Stepwise mutation of a minibinder against an L,D-TPase catalytic domain-containing protein

The target is an L,D-TPase catalytic domain-containing protein from Pseudomonadota.

Target sequence: MISSADTSTGGPAIILVTAAADETAGILQFGAYRFPCALGRSGIVATKREGDGGTPTGCFPLRELRYRQDRLAPPATALPLMPICPDDGWCDASGDPAYNRPVRLPYPASAEAMWRTDRLYDLVVPLGYNDDPVIPEEGSAIFFHVANEKDGILQPTEGCVALRPDDMLAVLAHCGPGTSMRIELR

Starting minibinder sequence: MTKEEIIKRLEEAAENGDYEEFRKVARSVLEEKGLKNLAEEIEEMDDEKNAKAYIEAIARILDR

The predicted pose of the binder on its target:
């Protein structure tokens, strides 16, 4: 699956995420980094649909880093950086004109709140999955974010890729506008 | 209450460290606007940075 042409010119530009079929935990590699990651409850999927809990195969740009400025100092990164606000939402209503787009809350269609009580969205990177163009029903809100860790075990996501916070900060410090995440079955 | 009155109360509560008053006022606005999850989340608010973020968001919400 991985060709020799996938290596980035001039340094690491590709974050590689792999897992075996049906596994909800995988390995994230970026340059010298190799970290365990959490994946969707349905594992890595080739044909994603909204709500299926799958992490999509493909290669997706990292769009920007959003963070809880009230909780964290600005993270080191070359990605576009913006704070999360209490009224930030992300539309997951497949029939809506803003499907898979950021919206302001309250919003008349279904949207998830980005300002969470837990720490999962203390750091959030929207991945460029199903966003140019947006195709109804093919899935929304596929992010790279902080993992839910219970007793040392990373919990599955609903389709996002997640790292422990310190691991994610280490990766982000080397990310910029040319960085993409490639997600593959092993 | 008008938007200006709400914002003034929130700003004064935050300036005075009166986060009980802050949460009471903010929660009422958020519930009226149908933002129940955010209204529940604000119950954990207890510092000035968090208060500033809520004031800015509530100002935008009241404009909608």

All structures and binding effects are predicted rather than measured, and they may be mistaken.

Step 1 makes R64T in the starting design, which serves as the reference until a variant improves on it. Think of this mutation as neutral for predicted binding. Arg64, at the binder's C terminus, forms a salt bridge with target Asp87, hydrogen bonds to the Leu105 backbone and lies against the like-charged Arg104. Threonine only grazes target Pro106. Relief of charge repulsion may offset the lost bonds in this pose. The reference keeps Arg64.

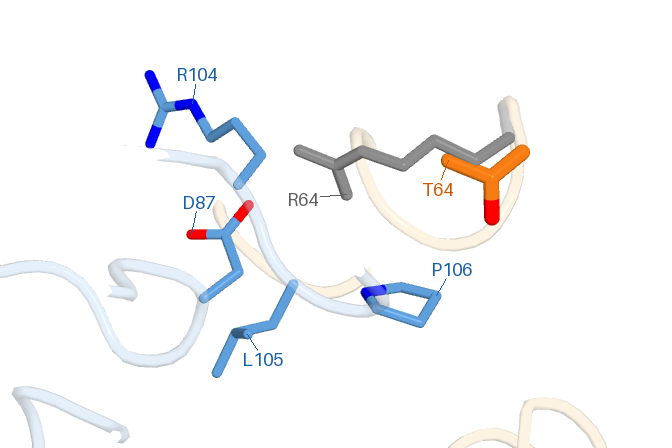
R64T, with the old side chain in gray, the new one in orange, and target Asp87, Arg104, Leu105 and Pro106 in blue. Here and below, any dashes link polar atoms that lie close in one sampled model; the text goes by what most predictions agree on, which may be fewer bonds.

Step 2 sets R60W against the reference: the variant is predicted to bind far more weakly. Arg60, on binder helix 4, also pairs with target Asp87 and rests against Arg104. With tryptophan, the binder cannot be placed reliably. The lost salt bridge or the bulky ring could be responsible, and Arg60 stays.

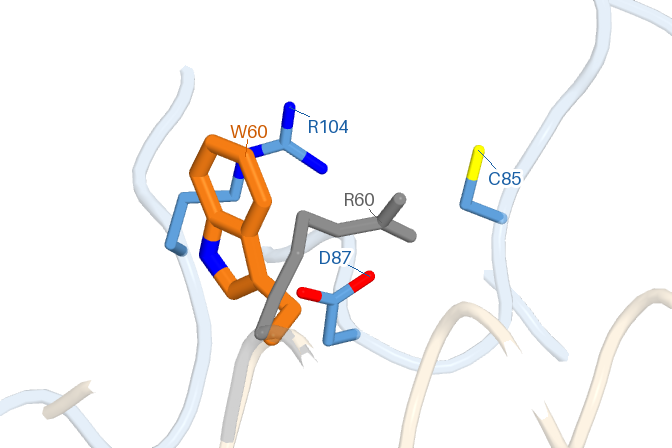
R60W laid onto the earlier design's pose, with target Cys85, Asp87 and Arg104.

If N50S is made, as in step 3, predicted binding goes up. Asn50 on binder helix 4 hydrogen bonds to target Asp70, whereas serine simply packs against it. A shorter side chain may fit better beside this target loop, although the contacts alone do not explain the gain. The variant becomes the reference.

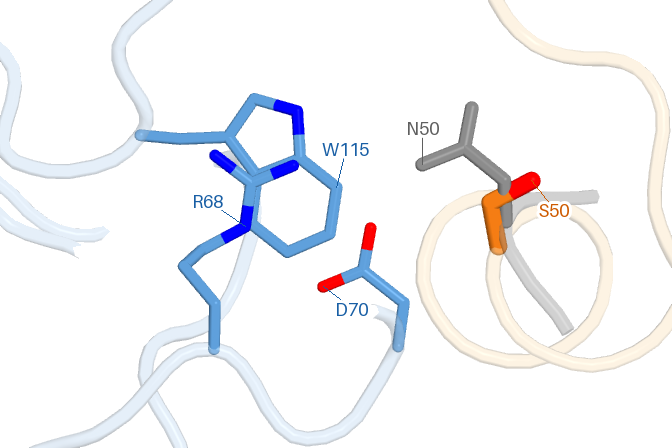
N50S with target Arg68, Asp70 and Trp115.

Carrying D47I, A53S and A57K in step 4, the binder forms a modelled interaction far weaker than that of the reference. Binder Asp47 has no steady target contact, but Ala53 sits against target Pro86 and Trp115, and Ala57 against Pro86 and Asp87. The variant yields no trustworthy pose. Larger, more polar side chains may disrupt the close fit around Pro86, though no single mutation can be blamed. All three are dropped.

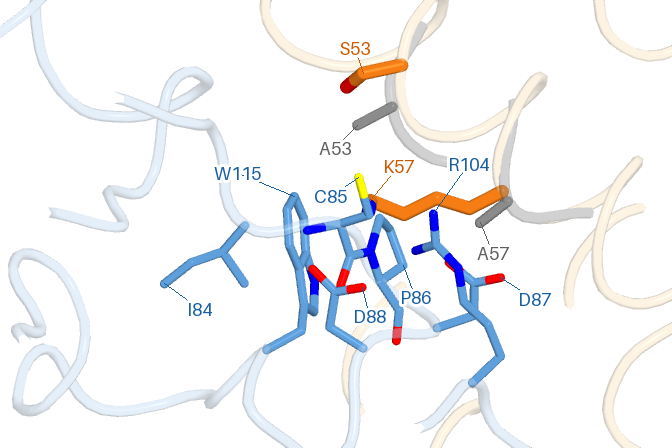
A57K and A53S laid onto the earlier design's pose, with target residues including Pro86, Asp87 and Trp115.

Step 5 introduces K49I, best thought of as neutral for computed binding. Lys49 on binder helix 4 lies against target Asp70, and isoleucine reaches both Gln69 and Asp70. Extra hydrophobic contact seems to offer little on this polar loop, and the reference is unchanged.

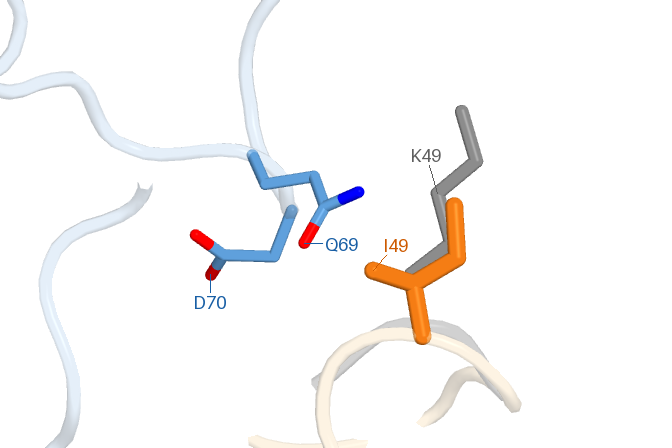
K49I with target Gln69 and Asp70.

Step 6 compares L38A with the reference: the variant is predicted to bind more tightly. On binder helix 3, both leucine and alanine contact target Pro86 and Trp115, but the binder settles differently with alanine. Its Leu30 now meets target Pro86, and its Leu35 trades Pro106 for Pro86 and Asp87, while its Glu41 loses a hydrogen bond to Thr117. The smaller side chain plausibly lets neighboring residues close around Pro86. L38A joins N50S in the reference.

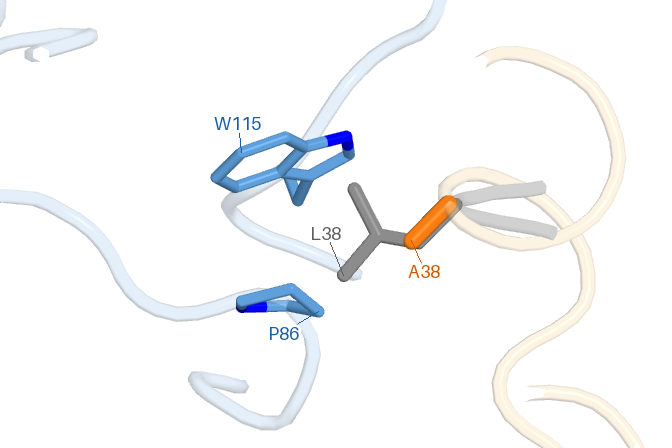
L38A with target Pro86 and Trp115, the old binder laid onto the new pose.

If K49I is made in this new reference, as in step 7, predicted binding stays put. Binder Lys49 now only skims the target from Gln69 to Ala73, and isoleucine makes no lasting contact. The position appears peripheral, and the mutation is set aside.

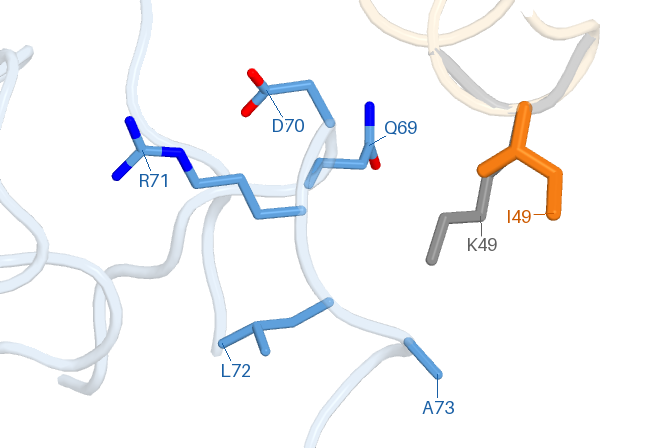
K49I with target Gln69, Asp70, Arg71, Leu72 and Ala73.

With A53N in step 8, the binder's predicted interaction is weaker than that of the reference. In the current pose, binder Ala53 packs against target Gln69 and Asp70, and asparagine keeps only Asp70. Binder Ser50 also loses a hydrogen bond that it makes to the Asp70 backbone in the reference. New contacts, including a hydrogen bond from binder Arg60 to target Gln69, apparently do not compensate. The larger side chain may disturb the fit of helix 4 against this loop, and Ala53 is retained.

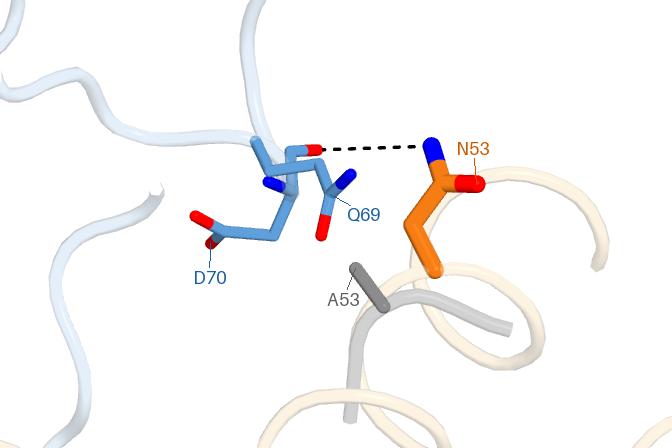
A53N with target Gln69 and Asp70.

Step 9 combines L30F, E41A and K49I, and the set can be read as an upgrade to predicted binding. Phe30 on binder helix 2 contacts target Pro86, as leucine does. Binder Glu41 forms salt bridges with target Arg68 and Arg71 and a hydrogen bond with Trp115, but sits near the like-charged Asp70. Alanine only brushes this region, and binder Ile49 scarcely reaches target Gln69. Meanwhile, binder Glu44 picks up a salt bridge with Arg71, also coming near Asp70, and binder Glu40 meets target Thr117.

Since K49I alone is neutral, the gain probably involves the broader ring at position 30, the rearranged charges around position 41, or both. Their shares cannot be separated. All three mutations enter the reference.

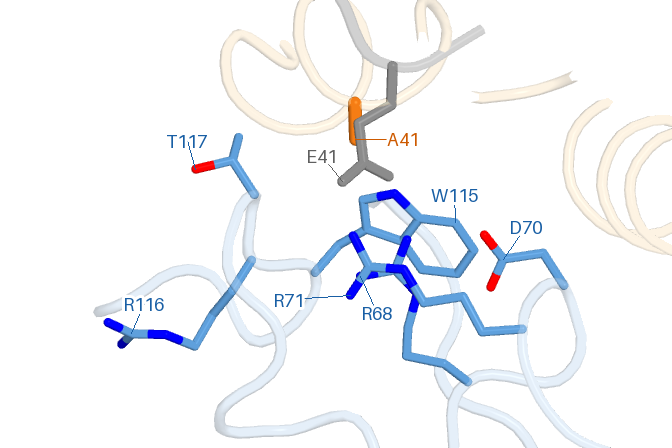
E41A with target Arg68, Asp70, Arg71, Trp115, Arg116 and Thr117.

Step 10 weighs Y54N against the reference: the variant is expected to bind far more weakly. Tyr54 on binder helix 4 packs against target Asp70 and Trp115, which asparagine hardly reaches. The binder moves, its Asn37 losing contact with target Thr117 and its Ile61 with Cys85. The large aromatic ring likely anchors the helix at Trp115, and Tyr54 is kept.

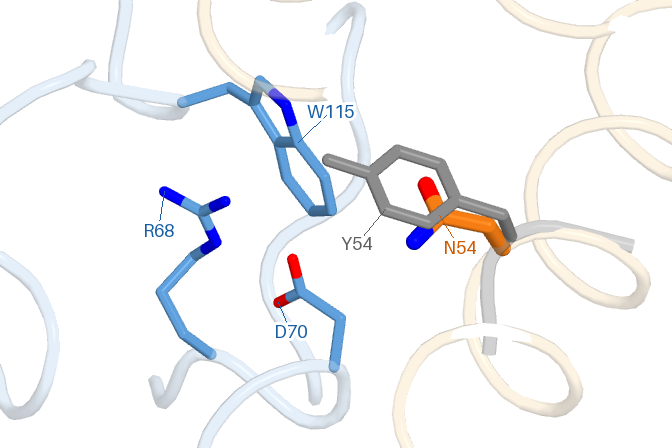
Y54N with target Arg68, Asp70 and Trp115.

When L35E, E40S and Y54E are made in step 11, predicted binding goes down sharply. In the reference, binder Leu35 contacts target Asp87 and Leu105, Glu40 contacts target Thr117, and Tyr54 contacts target Asp70 and Trp115. No dependable pose emerges for the variant. The new glutamates would replace packing surfaces with negative charges beside target aspartates, a plausible cause, although the individual effects are unresolved. The set is discarded.

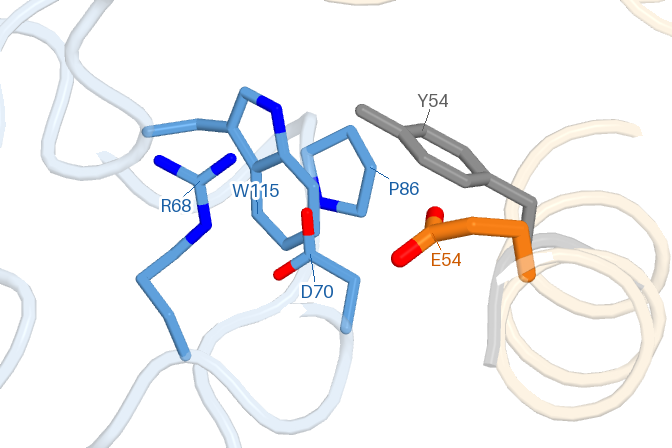
Y54E laid onto the earlier design's pose, with target Arg68, Asp70, Pro86 and Trp115.

Carrying R64S in step 12, the binder forms a computed interaction far weaker than that of the reference. Serine gives up the arginine's salt bridge with target Asp87 and its packing against Arg104. The binder repositions, separating its Phe30 from target Pro86 and breaking the hydrogen bond from its Asn37 to the Trp115 backbone. Because R64T is neutral in the starting design, the current pose may depend more on this arginine, though serine and threonine could also behave differently. Arg64 stays.

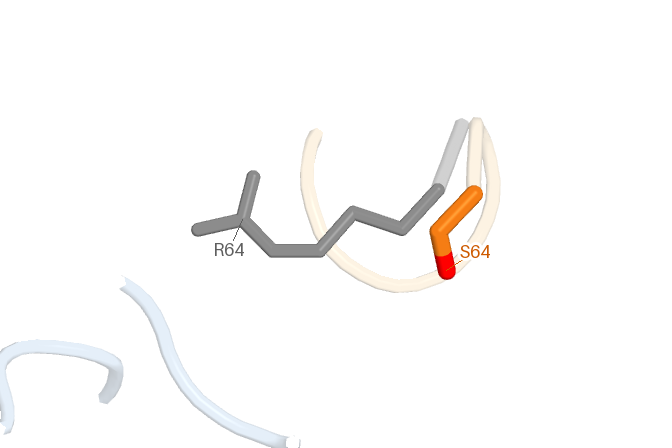
R64S, with the old binder laid onto the new pose.

Think of A38M, in step 13, as a downgrade to predicted binding. Binder Ala38 by now only grazes target Pro86 and Trp115. Methionine packs against Pro86 and Asp87, but the pose changes: binder Phe30 leaves Pro86, and binder Leu35 exchanges Asp87 and Leu105 for Pro106. As with the original leucine, bulk here seems to keep neighboring residues off the target. The reference keeps Ala38.

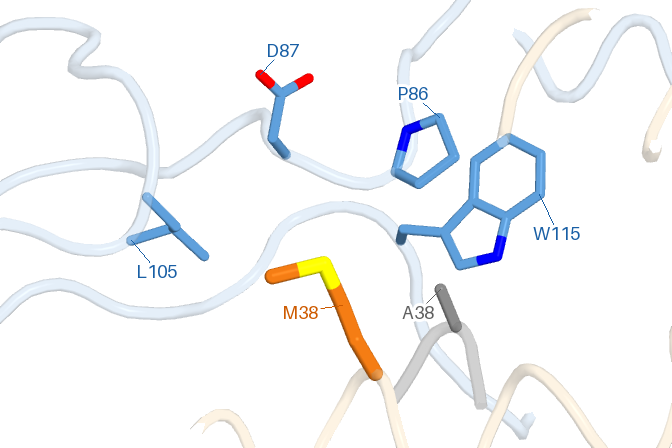
A38M with target Pro86, Asp87, Leu105 and Trp115.

Step 14 compares F30Y with the reference: the variant is predicted to bind far more weakly. Both rings rest on target Pro86. Elsewhere, binder Asn37 swaps target Thr117 for Ala113, and binder Tyr54 gains a hydrogen bond to Asp70. These changes do not explain so large a loss, although burying the added hydroxyl could be costly. Phe30 is retained.

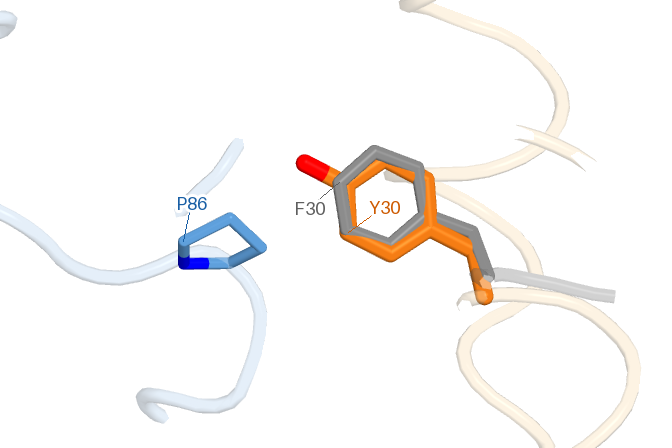
F30Y with target Pro86.

If E44S, S50G and E56D are made together, as in step 15, predicted binding stays about the same. Binder position 44 loses both its salt bridge with target Arg71 and its unfavorable proximity to Asp70. Gly50 makes only faint contact with target Asp70, and Asp56 lacks the glutamate's hydrogen bond to target Gln69. Binder Tyr54 gains a hydrogen bond to target Trp115, so gains and losses may cancel. The reference stands.

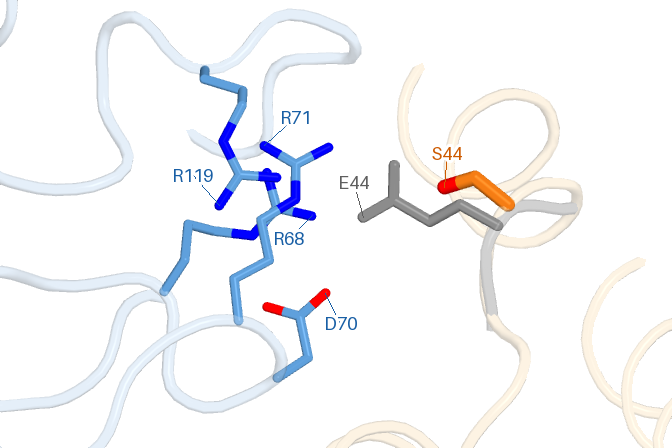
E44S with target Arg68, Asp70, Arg71 and Arg119.

The best design overall is that of step 9, carrying L30F, L38A, E41A, K49I and N50S. It is predicted to bind far better than the starting design, with a confidently modelled interface.

Final sequence: MTKEEIIKRLEEAAENGDYEEFRKVARSVFEEKGLKNAAEAIEEMDDEISAKAYIEAIARILDR

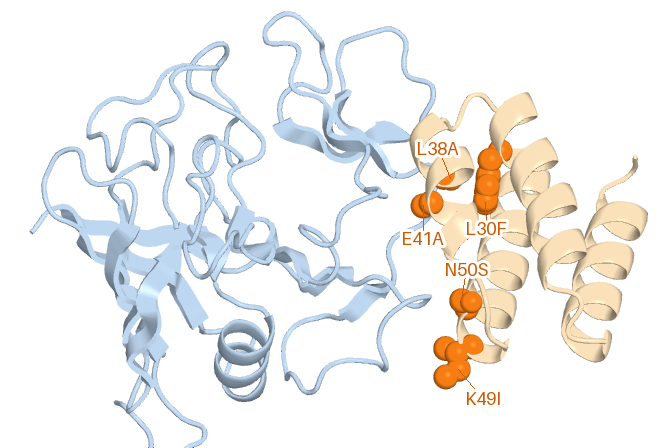
The whole final complex, with the target in pale blue, the binder in pale orange, and side chains that differ from the start as orange spheres.

The predictions favor a binder that covers the target loop around Pro86 with nonpolar side chains, here Phe30, Leu35, Ala57 and Ile61, and sets the aromatic Tyr54 against target Trp115. They favor small residues where the fit appears close, namely Ala38, Ser50 and Ala53. Arginine near target Asp87 is also preferred, at binder position 60 in the starting pose and at 64 in the final one. Binder Asn37 adds a hydrogen bond to the Trp115 backbone, though its importance is untested. Position 49 accepts lysine or isoleucine, Ala41 is supported only in combination, and the polar contacts of Glu44 and Glu56 appear dispensable when changed together with position 50.

The predictions disfavor bulk at binder position 38, asparagine at 53 or 54, tyrosine at 30, tryptophan at 60 and, in the final pose, serine at 64. They also argue against putting charges at the packing positions 35, 54 and 57, although that evidence comes only from combined mutations.